Engineer: The target is transketolase from Gammaproteobacteria, possibly a single domain of it: MTPNMSTWRPCDQVESAIAWKYGVERQDGPTALILSRQNLAQQERTAEQLANVARGGYVLKDCAGQPELIFIATGSEVELAVAAWDKLTAEGVKARVVSMPSTDAFDKQDAAYRESVLPKAVTARVAVEAGIADYWFKYVGLNGAIVGMTTFGESAPAEQLFEEFGFTVDNVVAKAKALL

The starting minibinder is: DLKLLIKLFSKLFKIILKELKNFKGKEKTVDYKLKEGNLKLDIEIKLYRDDNNEPYAYIILKTKNGKKSFKARPFSYGPGNTYEEVFLIDYDN

Folding the sequences together gives this model.
């Protein structure tokens, strides 16, 4: 692995453009962009949220006051987390979605910013990513949950593979509820 | 302007994927000029094959502020082998 590698897995066209800009403008190391060939749901963002995308992790969906639950997602899994957030919010759960297109860029942010996105007091955390699950424990802690791939993928339409590996809204909601 | 950047980089991504997909020889060089509003980007794509006969490209972006080059290599990431492409952007030496 090349030292000082930055990795970006954007969830939509906005995050993709910012990731490209980051990689093209960067002078202190290489950047890997993991870009989807599929159409992904476009997310709406305030101006403040847009400014925070380049930080590598930011609050995409929130609740009034402090959340009791945080979803952390990258790439194509962000729309799953948003759908799960929608369901839980309708049931009265105070949930947050953090989109984290670049864990390395987020890790470089100051402690105050990182705390504002992932407050230590909120221990119910669910990471949703199709990559290998082990490294997400850094962000979800020992008490959180991970919806991630643990085996090699199969050849099939993405929708069928997502269901087969448990990347469904129902499973994400179930994992979240188990933490509450 | 973010909307212009989205259009510009979407075009770049699609061009790179098309050239890699359609590339049949041992090497090829092709030039593109992209424009979105006031943004202009001159692109040189150099296509090669590695020792396993897999295609890759060096992309040279020429802007008013200088050149930036990077390597592009398609591969699967995630469930199955068709979802995503990985682009490695390295800095110009």
């Amino acid at each position: 692995m090349t030292p000082n590698m930055s990795t970006w897995r954007p969830c939509d066209q906005v995050e993709s453009a910012i990731a490209w800009k980051y990689g093209v403008e960067r002078q202190d190391g290489p950047t890997a962009l993991i870009l989807s060939r599929q159409n992904l749901a476009q997310q709406e963002r305030t101006a403040e949220q847009l400014a925070n995308v380049a930080r590598g992790g930011y609050v995409l969906k929130d609740c009034a006051g402090q959340p009791e639950l945080i979803f952390i997602a990258t790439g194509s899994e962000v729309e799953l987390a948003v759908a799960a957030w929608d369901k839980l919010t309708a049931e009265g759960v105070k949930a947050r979605v953090v989109s984290m297109p670049s864990t390395d860029a987020f890790d470089k942010q100051d402690a105050a910013y990182r705390e504002s996105v992932l407050p230590k007091a909120v221990t119910a955390r669910v990471a949703v990513e199709a990559g290998i699950a082990d490294y997400w424990f850094k962000y979800v802690g020992l008490n959180g949950a991970i919806v991630g791939m643990t085996t090699f993928g199969e050849s099939a339409p993405a929708e069928q593979l997502f269901e087969e590996f448990g990347f469904t809204v129902d499973n994400v909601v179930a994992k979240a509820k188990a933490l509450l | 302007d973010l909307k212009l950047l989205i259009k510009l980089f979407s075009k770049l991504f699609k061009i790179i994927l098309k050239e890699l997909k359609n590339f049949k020889g041992k090497e090829k060089t092709v030039d593109y000029k992209l424009k979105e509003g006031n943004l202009k980007l001159d692109i040189e794509i150099k296509l090669y094959r590695d020792d396993n006969n897999e295609p890759y490209a060096y992309i040279i972006l020429k802007t008013k502020n200088g050149k930036k080059s990077f390597k592009a290599r398609p591969f699967s990431y995630g469930p199955g082998n068709t979802y995503e492409e990985v682009f490695l952007i390295d800095y110009d030496n």

Analyst: All structures and binding outcomes here are computed predictions, not assay measurements.

Engineer: Is p.Glu85Trp something I'd regret ordering, binding-wise?

Analyst: Not really; predicted binding is about unchanged, so the template stays. This position in the binder's fifth strand loses its salt bridge to target Arg37, but tryptophan still lies against that arginine and keeps the backbone hydrogen bond to target Leu35. The bridge seems dispensable here.

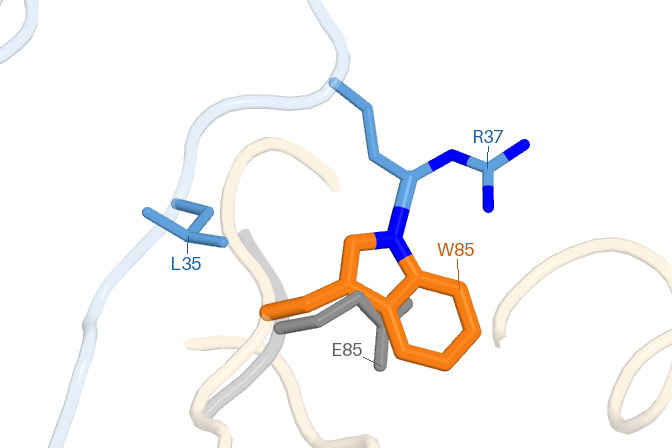
p.Glu85Trp beside target Leu35 and Arg37, with the old side chain gray, the new one orange and target residues blue. Throughout, dashed lines are the polar contacts of just the one model drawn; the text follows the consensus of the predictions, so the two can differ.

Engineer: Is binding better after p.Leu2Glu + p.Leu61His, or not?

Analyst: No, it's predicted to be far worse. Leu2 in the binder's first helix and Leu61 in its third strand touch target Leu50 and Val24, respectively. Making both polar plausibly costs hydrophobic contact, but the candidate can't be placed reliably, so its contacts are unknown.

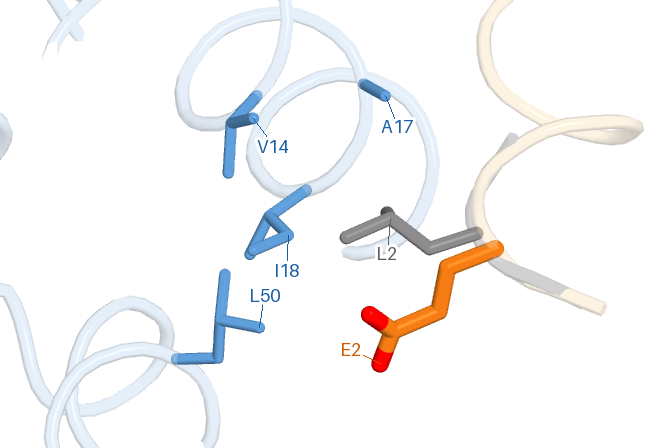
p.Leu2Glu laid onto the earlier pose, near target Val14, Ala17, Ile18 and Leu50.

Engineer: What consequence does p.Tyr77Val + p.Tyr83Met have for binding?

Analyst: Essentially none is predicted. In the binder's loop, Val77 gives up tyrosine's contact with target Ile34. Met83 trades target Ala158 for contact with Arg37, keeping the backbone bond to that arginine. Neither ring appears essential.

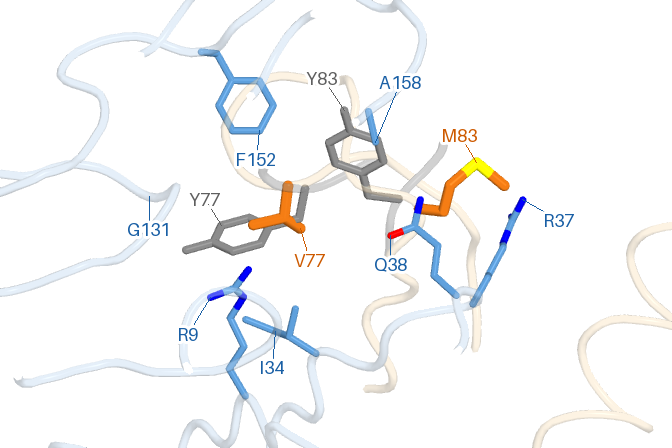
p.Tyr77Val + p.Tyr83Met near target Ile34, Arg37 and Ala158.

Engineer: Does p.Asp90Gln + p.Tyr91Trp make the association less stable?

Analyst: No, modelled stability is about the same. At the end of the binder's fifth strand, Gln90 engages target Pro30 more fully. Trp91 keeps target Gln27, exchanges Asp28 and Gly29 for Val24, and hydrogen-bonds to the Arg26 backbone, without a net benefit.

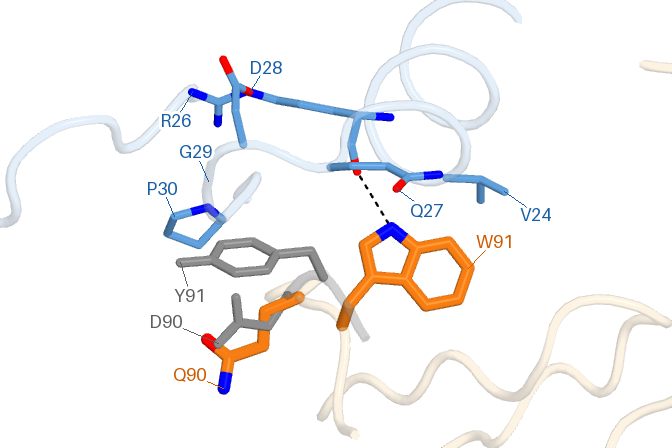
p.Asp90Gln + p.Tyr91Trp near target Val24, Arg26, Gln27 and Pro30.

Engineer: Could you help me understand how p.Asn81Asp affects recognition of the target?

Analyst: Predicted recognition is essentially the same. Asn81, in the binder's loop, has no lasting contact, and aspartate only grazes target Gln38, Ala158 and nearby residues, probably too lightly to matter.

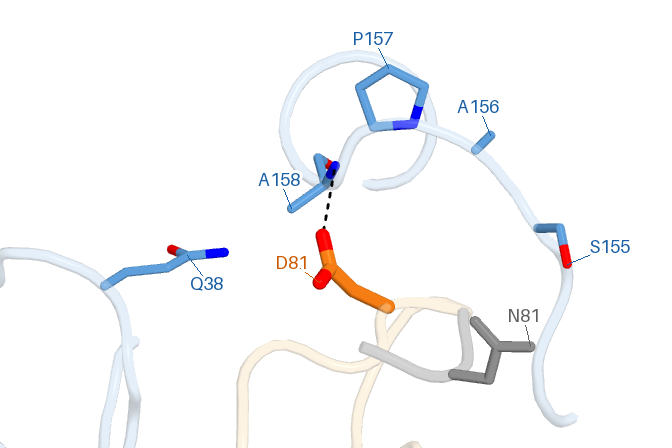
p.Asn81Asp near target Gln38, Pro157 and Ala158.

Engineer: Would I regret ordering p.Leu12Phe?

Analyst: No, predicted binding improves, and this becomes the template. In the binder's first helix, Leu12 touches target Trp20, whereas the larger phenylalanine reaches Val24. The pose shifts: binder Ile6 leaves target Gln13 and Ala17 for Ile18, and binder Leu2 and Lys3 gain target Ala51 and Leu50, respectively. The ring may seat the helix better on this hydrophobic surface.

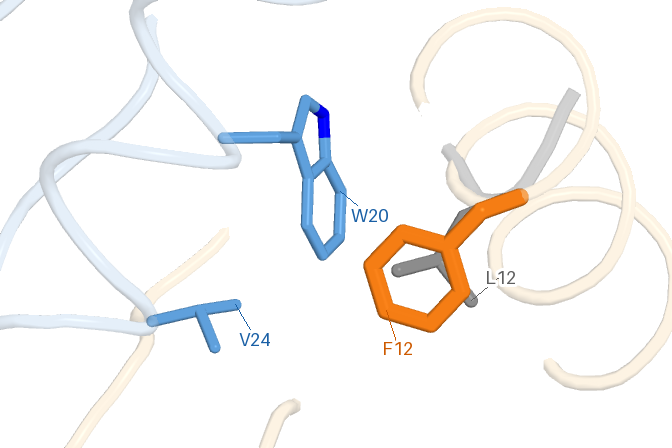
p.Leu12Phe beside target Trp20 and Val24, with the old binder laid onto the new pose.

Engineer: Is binding better after p.Tyr83Met + p.Glu84Arg?

Analyst: No, it's predicted to be worse. Binder Glu84 forms a salt bridge with target Arg9; arginine puts like charges together there, despite new bridges to target Glu77 and Glu129. Met83 loses the backbone bond to target Arg37. Since an earlier candidate tolerates methionine, charge reversal is the likelier cause.

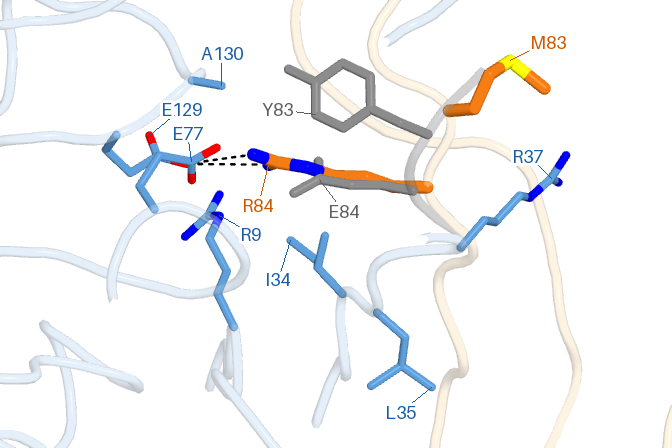
p.Tyr83Met + p.Glu84Arg near target Arg9, Arg37, Glu77 and Glu129.

Engineer: What does p.Ile6Ser + p.Phe12Val do to binding?

Analyst: It becomes much weaker in the prediction. Ser6 touches target Gln13 instead of the hydrophobic Val14 and Ile18, and Val12 loses target Val24. Both edits shrink the helix's nonpolar face, so either could be responsible.

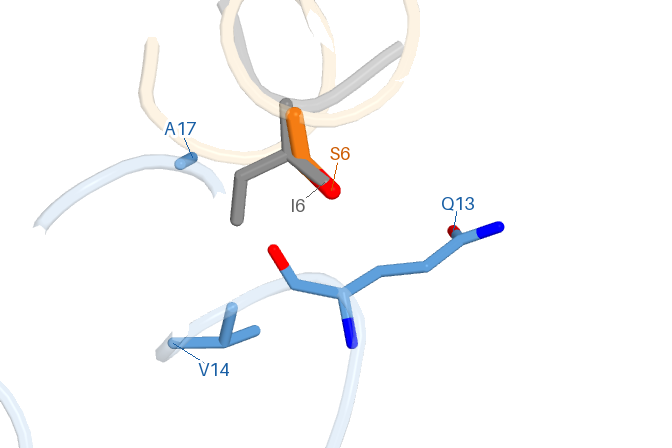
p.Ile6Ser near target Gln13, Val14 and Ala17, with the old binder laid onto the new pose.

Engineer: Does p.Tyr83Ser + p.Tyr91Pro destabilise the association?

Analyst: No, the modelled association becomes more stable, and both edits enter the template. Ser83 drops contact with target Leu161 but keeps the backbone bond to Arg37. Pro91 keeps target Gln27 and swaps Asp28 for Gly29. These contacts don't explain the gain, and neither edit can be credited alone.

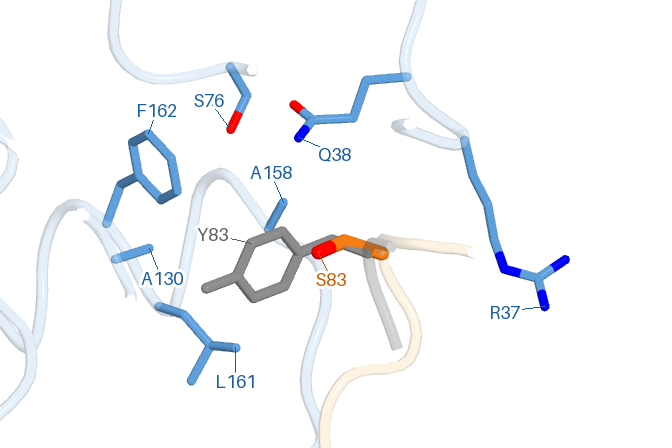
p.Tyr83Ser near target Arg37, Ala158 and Leu161.

Engineer: I wonder how p.Glu85Ser + p.Ile89Pro affects recognition.

Analyst: Predicted recognition suffers badly, and the pose shifts. Ser85 loses the backbone bond to target Leu35 and the bridge to Arg37. Ile89 nestles against target Trp20, Gly23 and Leu33 and pairs with the Thr31 backbone; Pro89 just touches Ala32. Proline lacks an amide hydrogen, which plausibly disrupts the strand pairing.

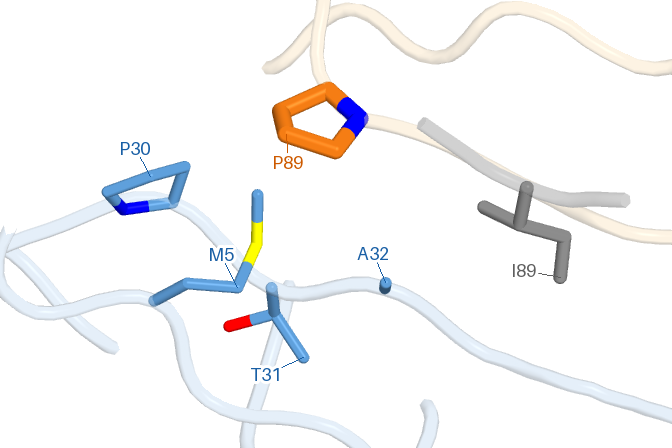
p.Ile89Pro near target Pro30, Thr31 and Ala32, with the old binder laid onto the new pose.

Engineer: Is p.Asn81Gln + p.Glu85Asn an order I'd regret?

Analyst: Probably; predicted binding gets worse. Gln81 merely brushes target Arg37. Asn85 keeps its backbone pairing and replaces the Arg37 salt bridge with a hydrogen bond. Tryptophan loses that bridge without penalty, so lost charge alone doesn't explain this.

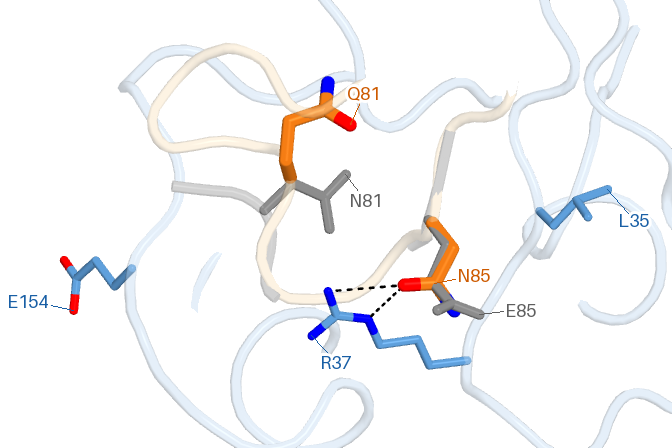
p.Asn81Gln + p.Glu85Asn near target Leu35, Arg37 and Glu154.

Engineer: Does p.Ile6Thr + p.Ser83Ala bind better, or not?

Analyst: It's predicted to bind far worse. Ala83 preserves the backbone bond to target Arg37. Thr6 keeps target Val14 but trades Ile18 for Gln13 and Ala17, while binder Phe12 loses target Val24. That suggests the smaller, more polar threonine seats the helix poorly, though the edit isn't isolated.

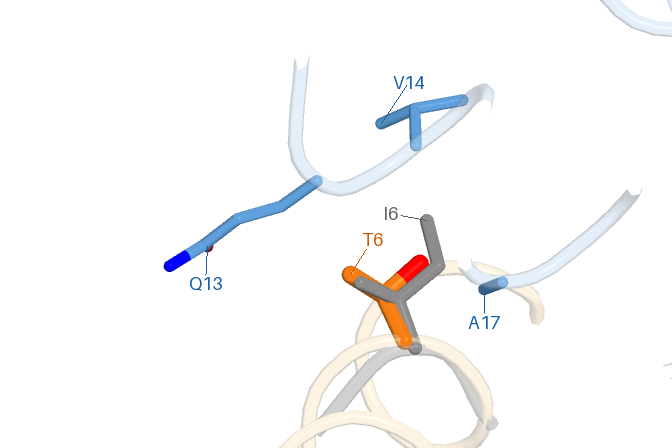
p.Ile6Thr near target Gln13, Val14 and Ala17, with the old binder laid onto the new pose.

Engineer: What is the consequence of p.Phe9Val + p.Glu85Lys?

Analyst: Weaker predicted binding, with a shifted pose. In the binder's helix, Val9 keeps target Ala17 and Trp20 but loses the ring's contact with Lys21. Lys85 stays paired with target Leu35 but brings a positive charge beside Arg37. Lost packing and repulsion may both contribute.

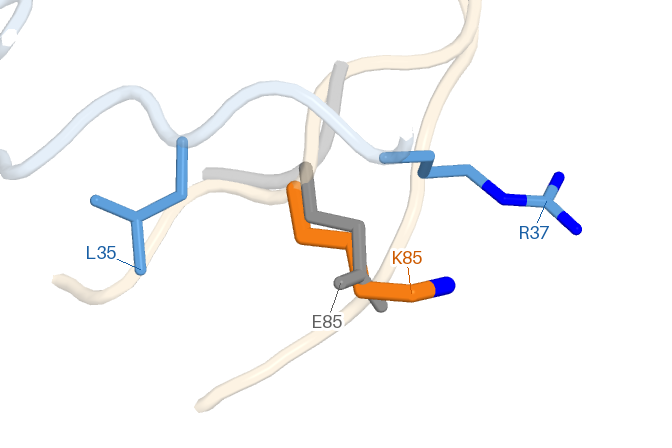
p.Glu85Lys beside target Leu35 and Arg37.

Engineer: Is the association less stable with p.Phe9Tyr + p.Phe13Leu?

Analyst: No, it's predicted to be more stable, and the template takes both edits. Tyr9 retains target Ala17, Trp20 and Lys21. Leu13 keeps target Ser16 and Trp20 and exchanges Ala17 for Leu33. Binder Phe12 and Phe70 also gain contact with Trp20, though binder Leu17 loses it. Together, the edits may improve the fit around that tryptophan.

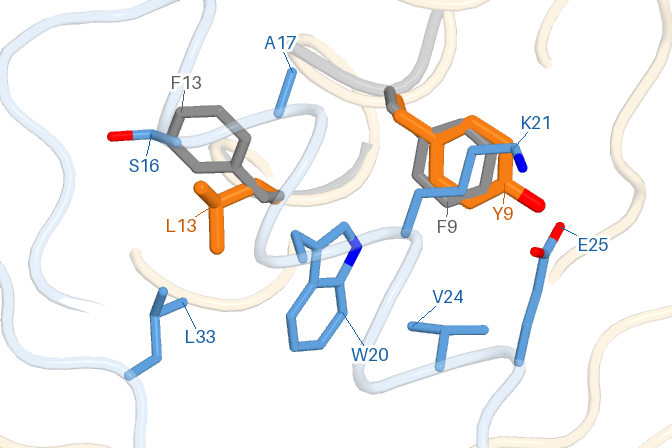
p.Phe9Tyr + p.Phe13Leu near target Ser16, Ala17, Trp20, Lys21 and Leu33.

Engineer: Help me understand what p.Ser10Ala + p.Glu84Val does to recognition.

Analyst: It suffers greatly in the prediction, and the pose shifts. Binder position 10 only skims the target helix either way. Val84 gains a backbone bond to target Leu35 but loses the Arg9 salt bridge, the Ile34 contact and the bond to Arg37. Losing the glutamate again looks costly.

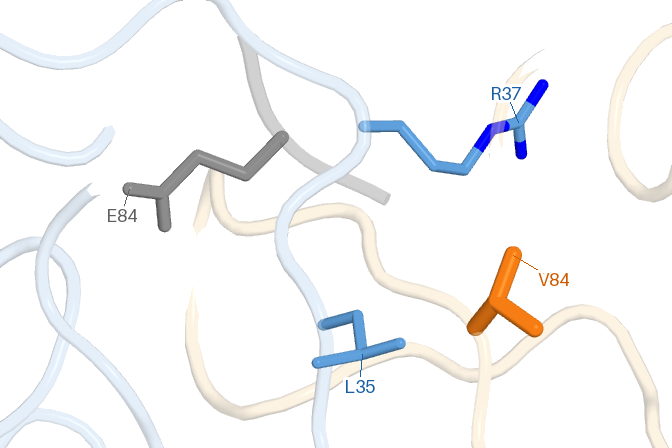
p.Glu84Val near target Leu35 and Arg37, with the old binder laid onto the new pose.

Engineer: Would I regret p.Ser10Lys + p.Leu17Asp?

Analyst: Probably; predicted binding is far worse. Lys10 reaches target Gln13, but Asp17, further along the binder's helix, loses leucine's contact with target Leu35, and the pose shifts. A carboxylate likely suits that hydrophobic spot poorly, although lysine may contribute too.

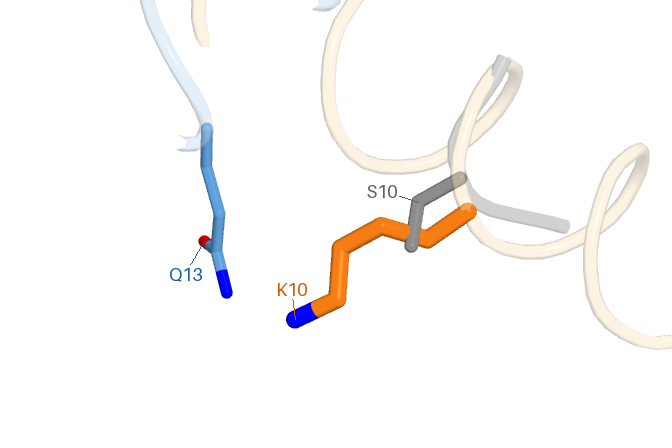
p.Ser10Lys beside target Gln13, with the old binder laid onto the new pose.

Engineer: Is binding better after p.Ile6Asp + p.Tyr9Phe, or not?

Analyst: No, it's predicted to be far worse, with no reliable placement on the target. Phenylalanine at 9 makes the same contacts as tyrosine in earlier templates, so suspicion falls on Asp6, a charge replacing the isoleucine that covers target Val14 and Ile18.

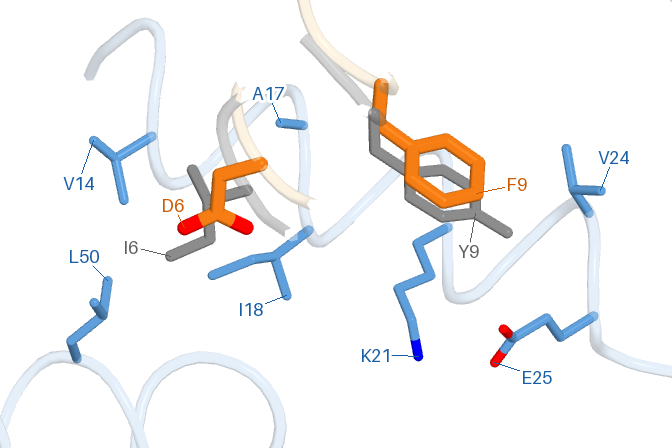
p.Ile6Asp + p.Tyr9Phe near target Val14, Ala17, Ile18 and Lys21.

Engineer: Which design comes out best overall?

Analyst: The template carrying p.Phe9Tyr + p.Leu12Phe + p.Phe13Leu + p.Tyr83Ser + p.Tyr91Pro, which has a confidently modelled interface and is predicted to bind far better than the start: DLKLLIKLYSKFLKIILKELKNFKGKEKTVDYKLKEGNLKLDIEIKLYRDDNNEPYAYIILKTKNGKKSFKARPFSYGPGNTSEEVFLIDPDN

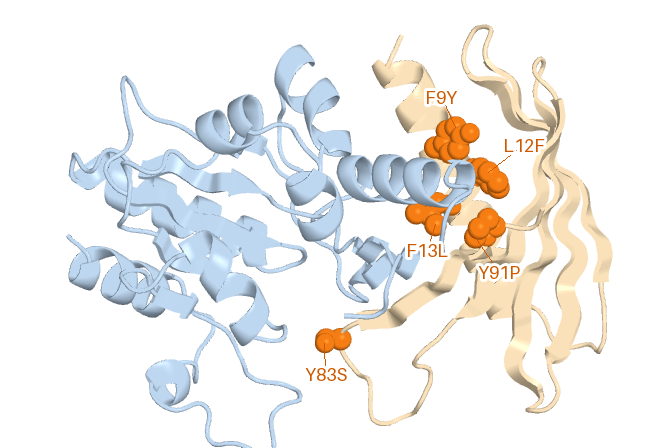
The final complex, with the target pale blue, the binder pale orange and side chains that differ from the start as orange spheres.

Engineer: What does this target want from a binder?

Analyst: The predictions favor a hydrophobic helix face alongside a paired strand. On the binder's helix, that means isoleucine at 6 against target Val14 and Ile18, aromatics at 9 and 12 around target Trp20, and leucines at 2, 13 and 17 against target Leu50, Leu33 and Leu35, respectively.

Binder positions 83, 85, 87 and 89 bond backbone to backbone with target Arg37, Leu35, Leu33 and Thr31. The predictions favor glutamate at 84 facing target Arg9, glutamate or tryptophan at 85, and isoleucine at 89, with serine at 83 and proline at 91 as a pair.

They argue against small or polar replacements on the helix's hydrophobic face, positive charges beside target Arg9 or Arg37, and proline within the paired stretch, though these cautions rest on combined edits.